# Recognition of an archaeal ArsR-type domain by a helical minibinder

A lone proline marked one end of the site studied on this archaeal HTH arsR-type domain-containing protein. It lay just beyond a helix of mixed nonpolar and charged side chains.

Target sequence: MEEETNLVKFFGDNPFVRILDSLIDNIGEDYSKKEIQELAGISKASLFSHWAKLEGLNLVKVTRVFGKTKLFTLNTKSQLIKDILKFEARMIEETIPKETISVKA

The starting minibinder, 69 residues long, faced the site with two helices: EELEELEEEEEELEKEIYKLIKVVRELYRKRNGGSSDAEIEFFRMQVRMLRAVIDAYDEVQEAAAAAAQ

Folding the sequences together gives this model.
């Protein structure tokens, strides 16, 4: 909503990252491409221009098919997705006030 | 038998990842809203647990793949 996630702050605010960020924020849910476009707040053209890369990197998977409509979810079996989630966790950890560290002097 | 148990564990770990991601992101969004030392430590623990659960998930997937051969 108002503040960018750590993922967007680090990788940049662009359609590809917005799609990933939206799917992570709604992890465990499946959506049509149109719904993903709406969640990410991007144009239809932007969604379609980036979709092949999402599929080619195995970042999304099909969960259900209703006639001509496919539903997609974040592919948590992908090593890239697992690495992205761990990276985000590390970035978030770095924003938390550090544990007390003894001052040498 | 063994494969089936591993697949069940994989599913459980996946659901824990879903839960932890949502918790961690919510805590991140609310981090500036007045945090006690206990709340900060809880947040830190959730982040560390998320990484640990992802690691366990990865290990179970490797074990399941080996068992399916």
């Amino acid at each position: 909503m108002e503040e960018e996630t750590n993922l967007v702050k680090f990788f940049g605010d662009n359609p590809f990252v917005r799609i990933l960020d939206s799917l992570i924020d709604n992890i465990g849910e499946d959506y049509s491409k149109k719904e993903i476009q709406e969640l990410a707040g991007i144009s239809k053209a932007s969604l379609f221009s980036h979709w092949a890369k999402l599929e080619g990197l195995n970042l999304v998977k099909v969960t259900r098919v209703f006639g001509k409509t496919k539903l997609f979810t974040l592919n948590t079996k992908s090593q890239l997705i697992k690495d992205i989630l761990k990276f985000e966790a590390r970035m978030i950890e770095e924003t938390i006030p550090k544990e007390t560290i003894s001052v040498k002097a | 038998e063994e494969l089936e148990e591993l697949e069940e564990e994989e599913e459980e770990l996946e659901k824990e990842i879903y839960k932890l991601i949502k918790v961690v992101r919510e805590l991140y969004r609310k981090r500036n809203g007045g945090s006690s030392d206990a709340e900060i430590e809880f947040f830190r623990m959730q982040v560390r647990m998320l990484r640990a659960v992802i690691d366990a998930y990865d290990e179970v997937q490797e074990a399941a793949a080996a068992a399916a051969q």

All structures were computer models, and their effects on binding were predicted, not measured. Each variant was compared with the reference, the best design up to that point.

## 1. I21T

Ile21, in the binder's first helix, packed against target Ile24, Ile27 and Leu85. I21T was flagged as probably neutral for predicted affinity. Threonine kept only the Ile27 contact, suggesting that this nonpolar patch did not need to be fully covered.

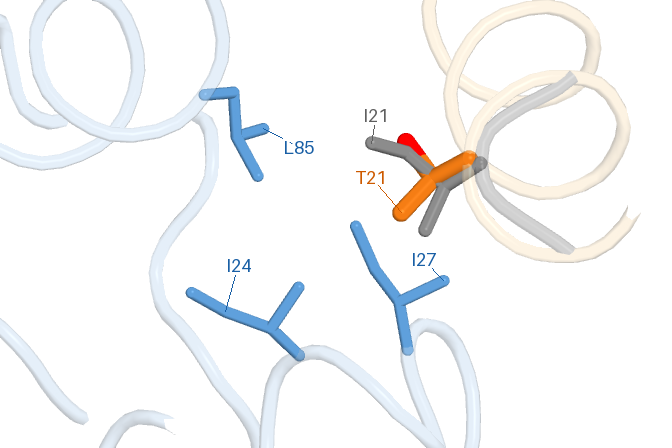
I21T beside target Ile24, Ile27 and Leu85, with the old side chain gray, the new one orange and target residues blue. In every panel, a dashed line is a polar contact in that particular model; the description keeps to bonds found in a majority of the models.

## 2. E10D+V47T

Binder Glu10 formed a salt bridge with target Lys77, while Val47, in the second helix, rested on target Ala89 and Glu93. With E10D+V47T, the binder was predicted to grip about as well as before. Aspartate kept the bridge, and threonine packed on target Ile92 instead. Preserving charge at one position and shape at the other probably limited the disturbance.

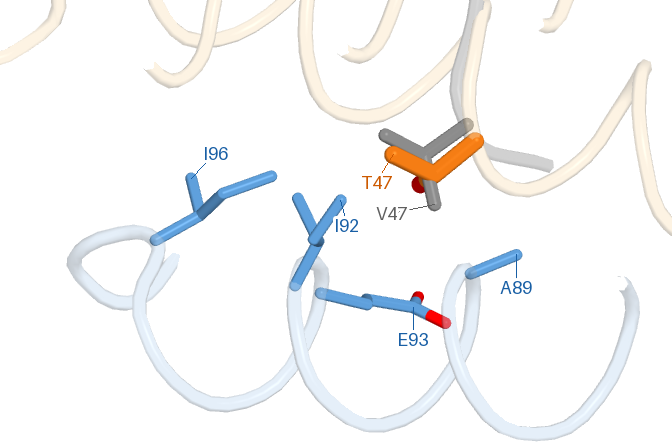
V47T with target Ala89, Ile92, Glu93 and Ile96.

## 3. I21L+R29H

Binder Ile21 lay on its nonpolar patch, and Arg29 paired with target Asp25. The I21L+R29H variant performed worse than the reference in the prediction. Leucine kept isoleucine's partners, whereas histidine only grazed target Glu3. The lost salt bridge was a plausible cause, although neither mutation was tested alone.

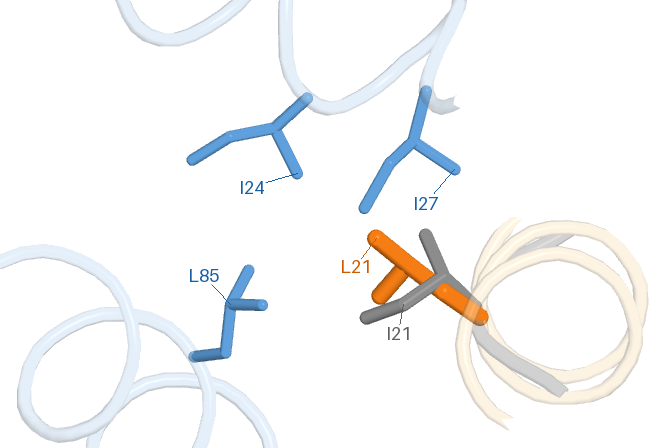
I21L with target Ile24, Ile27 and Leu85.

## 4. E10F

This mutation replaced the binder glutamate paired with target Lys77. E10F was flagged for a predicted loss of affinity. Phenylalanine packed against the lysine but could not complement its charge, and an aromatic ring may have been ill suited to this polar edge.

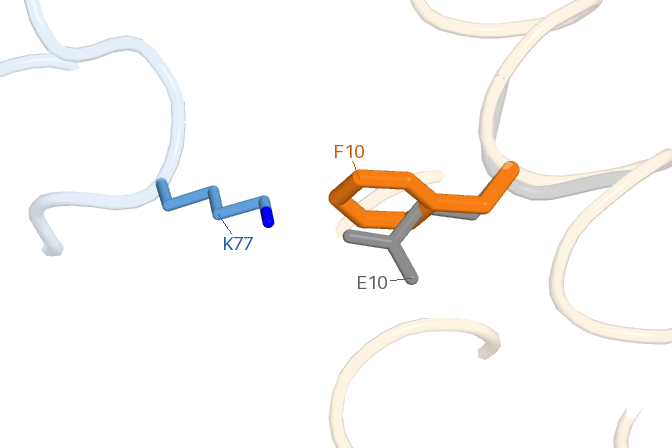
E10F beside target Lys77.

## 5. V24Y

Val24, in the binder's first helix, packed against target Ile92. With V24Y, the modelled grip was far weaker. Tyrosine still touched Ile92 and added a hydrogen bond to target Glu88, but binder Tyr28 lost target Thr95 and binder Leu50 lost target Ala89. The ring was probably too bulky to fit without unsettling the surrounding packing.

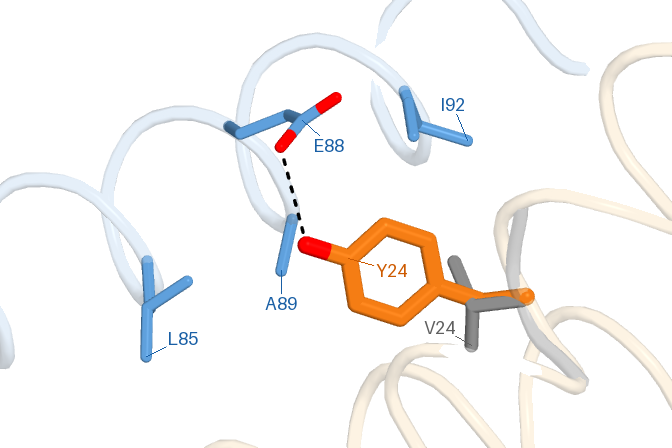
V24Y among target Leu85, Glu88, Ala89 and Ile92.

## 6. R25Q

Binder Arg25 formed salt bridges with target Asp21, Asp25 and Glu88, hydrogen-bonded to the Asp21 backbone and packed on target Ile24. The R25Q variant fell far below the reference in predicted binding. Glutamine merely brushed Ile24, Asp25 and Glu88. Shorter and uncharged, it apparently could not replace a guanidinium group among clustered carboxylates.

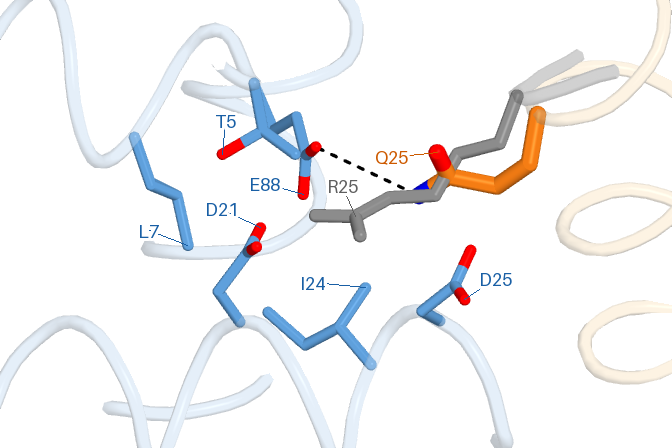
R25Q with target Asp21, Ile24, Asp25 and Glu88.

## 7. R48K

Arg48, in the binder's second helix, formed a salt bridge with target Glu93. R48K registered as making little difference to computed affinity. Lysine made only glancing contact with Glu93, so either the bridge contributed little or a nearby positive charge sufficed.

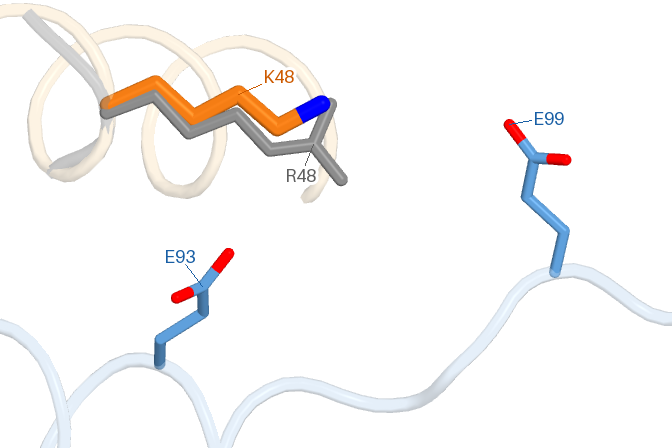
R48K near target Glu93 and Glu99.

## 8. I54E

Binder Ile54 packed against target Leu85 and the flanking Lys82 and Lys86. With I54E, the binder was expected to hold the target less well. Glutamate touched only Lys86, and binder Val47 and Leu50 both lost target Ala89. Despite the lysines' charges, their hydrocarbon stems and Leu85 seemed to form a surface better matched by a nonpolar residue.

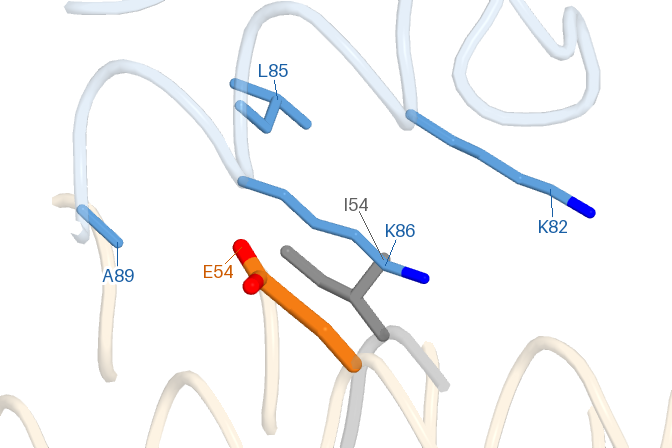
I54E with target Lys82, Leu85, Lys86 and Ala89.

## 9. E1S

Glu1, at the binder's amino terminus, had no stable contact with the target. The E1S variant outperformed the reference in the prediction and took its place. Serine made no lasting contact either, so the interface did not explain the gain.

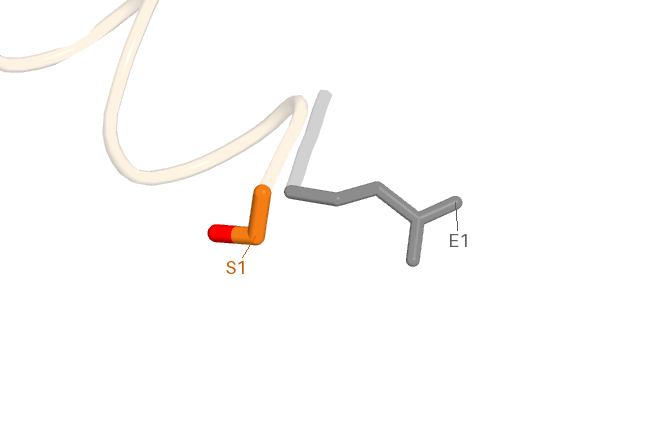
E1S, with no target residue near enough to be drawn.

## 10. N32Q

Asn32, in a binder loop, did not consistently touch the target. N32Q was flagged as leaving predicted affinity about the same. The longer amide just reached target Glu3, probably too lightly to matter.

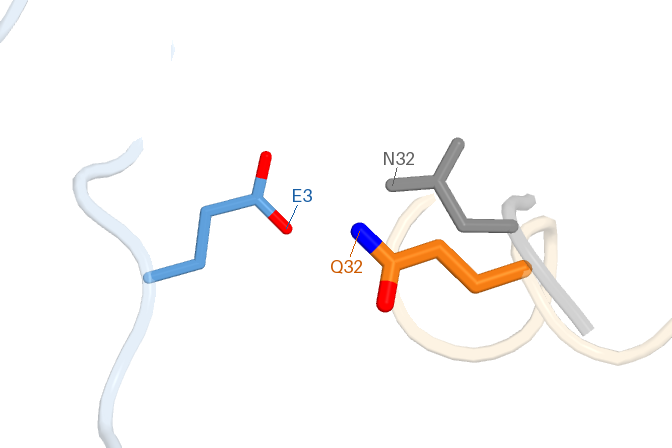
N32Q near target Glu3.

## 11. R44I

Arg44, in the binder's second helix, packed on target Ile96 and hydrogen-bonded to the backbone of target Pro97. With R44I, the modelled grip was about the same. Isoleucine packed on target Glu93 and Pro97, and binder Tyr28 gained Ile96. In this background, the new packing may have offset the lost hydrogen bond.

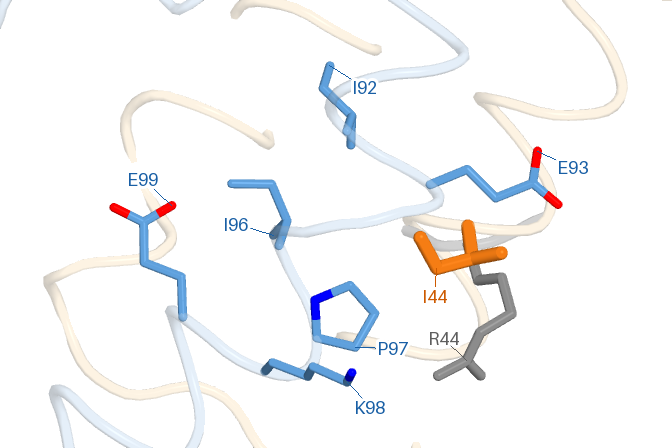
R44I with target Glu93, Ile96, Pro97 and Glu99.

## 12. E14Q

Glu14, in the binder's first helix, hydrogen-bonded to target Thr76. The E14Q variant was on par with the reference in predicted binding. Glutamine preserved the bond, which evidently did not require a charge.

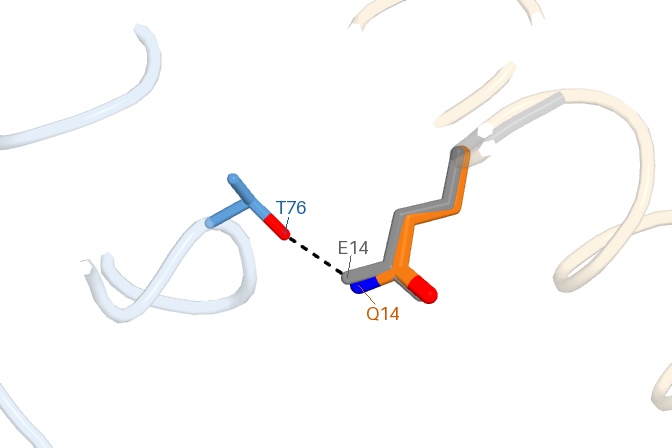
E14Q beside target Thr76.

## 13. R51L+Y57F

Binder Arg51 packed on target Ala89 and paired with Glu93, but lay close to the like charge of target Arg90. Binder Tyr57 hydrogen-bonded to target Thr76 and packed on it and Lys82. R51L+Y57F was flagged for a predicted affinity gain and became the reference, with E1S retained.

Leucine packed on target Lys86, Ala89 and Arg90. Phenylalanine gave up the hydrogen bond but added packing on target Lys77, whose salt bridge passed from binder Glu10 to Glu14. Relief of repulsion and broader nonpolar contact could both have helped, but the two mutations were not separated.

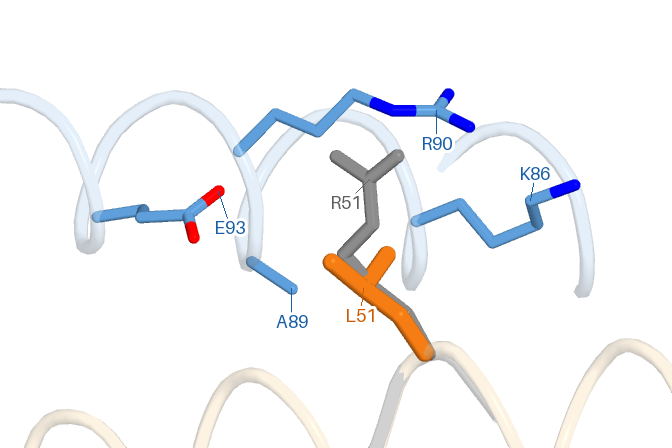
R51L with target Lys86, Ala89, Arg90 and Glu93.

## 14. N32Q+F43L

Binder Asn32 lacked a stable partner, while Phe43 lay on target Ile92 and Ile96. With N32Q+F43L, the predicted grip hardly changed. Glutamine packed on target Glu3, and leucine retained both isoleucines, suggesting that they needed a nonpolar partner but not necessarily a ring.

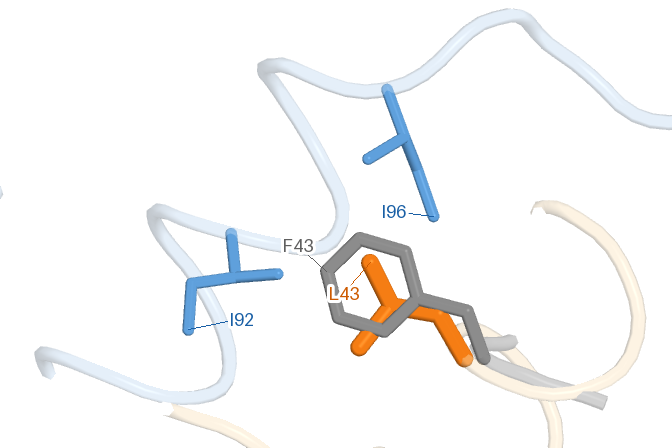
F43L against target Ile92 and Ile96.

## 15. E41Y

Binder Glu41 sat near the like charge of target Glu99. The E41Y variant matched the reference in the prediction. Tyrosine found no lasting partner, and the repulsion it removed had probably been weak.

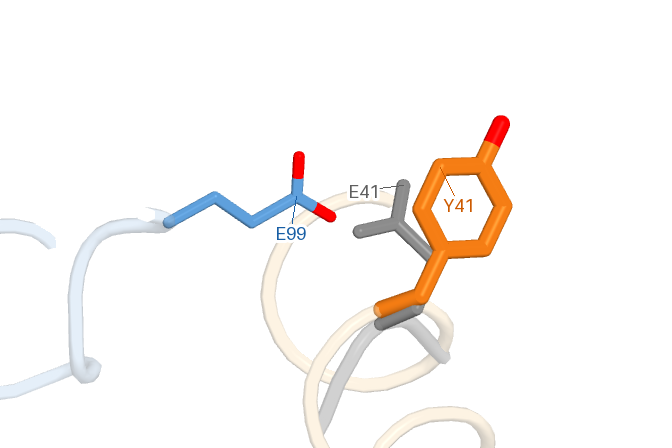
E41Y near target Glu99.

## 16. R44I

In the current reference, binder Arg44 paired with target Glu99 as well as contacting Ile96 and the Pro97 backbone. R44I was flagged here for a large loss of predicted affinity. The binder shifted, placing isoleucine on target Ala89, Ile92 and Glu93, while binder Glu14 lost target Thr76 and binder Arg31 lost target Glu3. Since the same mutation had been tolerated earlier, the arginine may have become a more important anchor once it engaged Glu99 and Arg51 no longer held Glu93.

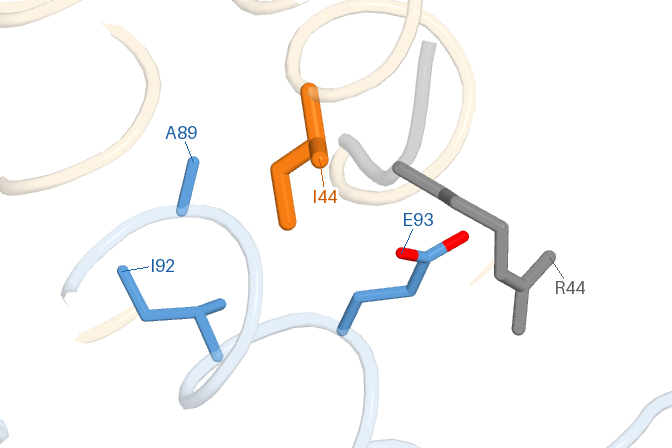
R44I with target Ala89, Ile92 and Glu93, the old binder laid onto the new pose.

## 17. Y18I+I21T

Binder Tyr18 covered target Ile27 and Gly28, and binder Ile21 touched target Ile27 and Leu85. With Y18I+I21T, the binder was predicted to grip much as before. The new isoleucine kept tyrosine's partners, and threonine again kept only Ile27. Smaller side chains seemed adequate against this target loop.

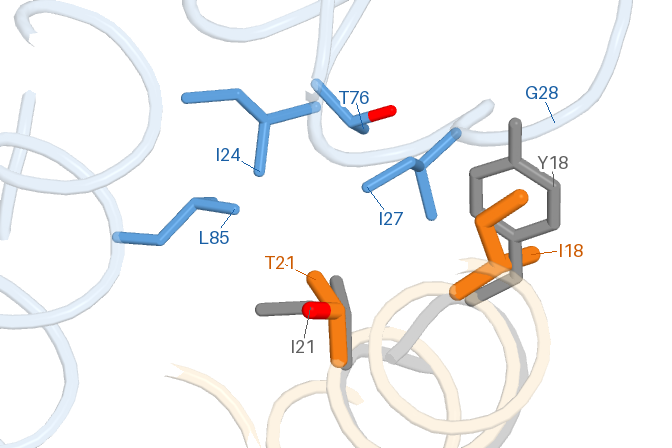
Y18I+I21T with target Ile24, Ile27, Gly28 and Leu85.

## 18. E14H+V47W

Binder Glu14 engaged target Thr76 and Lys77, and Val47 rested on target Ala89 and Glu93. The E14H+V47W variant performed far worse than the reference in the prediction. Histidine kept the Thr76 hydrogen bond, and the Lys77 salt bridge returned to binder Glu10. Tryptophan packed on target Ile92, Glu93 and Ile96, while binder Val24, Tyr28 and Ile40 lost target Ile92, Thr95 and Pro97, respectively. Crowding by the indole was a likely cause, though histidine could have contributed.

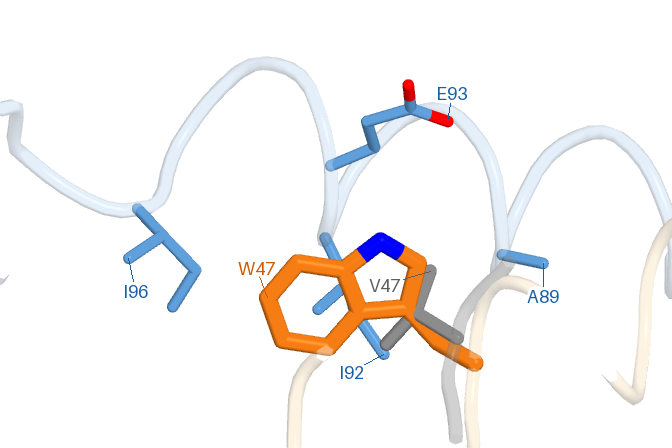
V47W among target Ala89, Ile92, Glu93 and Ile96.

## The resulting design

The best design, E1S+R51L+Y57F, had a confidently modelled interface and was predicted to bind better than the starting one.

Final sequence: SELEELEEEEEELEKEIYKLIKVVRELYRKRNGGSSDAEIEFFRMQVRMLLAVIDAFDEVQEAAAAAAQ

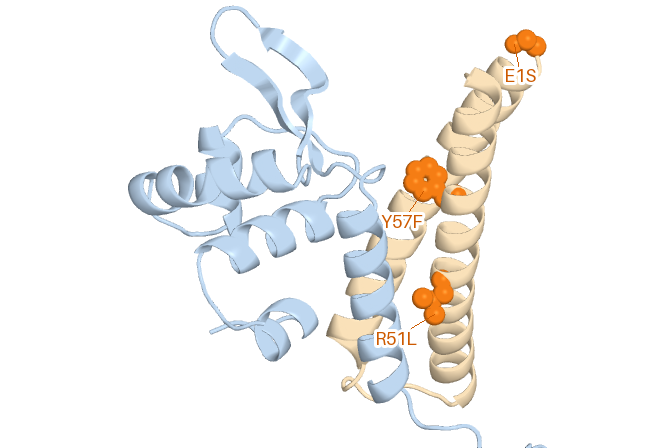
The final complex, with the target pale blue, the binder pale orange and side chains differing from the start as orange spheres.

## What the target asked of a binder

The predictions favored arginine at binder position 25, facing target Asp21, Asp25 and Glu88. In the improved background they also favored arginine at 44, reaching target Pro97 and Glu99. Keeping Arg29 opposite target Asp25 appeared prudent, on less direct evidence.

Between these charges, the models preferred compact side chains at binder positions 24 and 47, and a nonpolar one at 54 over target Leu85 and its neighboring lysines. Leu51 and Phe57 were favored as a pair, lying along the target's lysine and arginine stems. Binder positions 14, 18, 21, 32, 41, 43 and 48 accepted at least one alternative, and the benefit of Ser1 remained unexplained.

The predictions argued against glutamine at 25, a carboxylate at 54, phenylalanine at 10 and bulky rings at 24 and probably 47. They also cautioned against assuming that a mutation tolerated in one background would be tolerated in the next.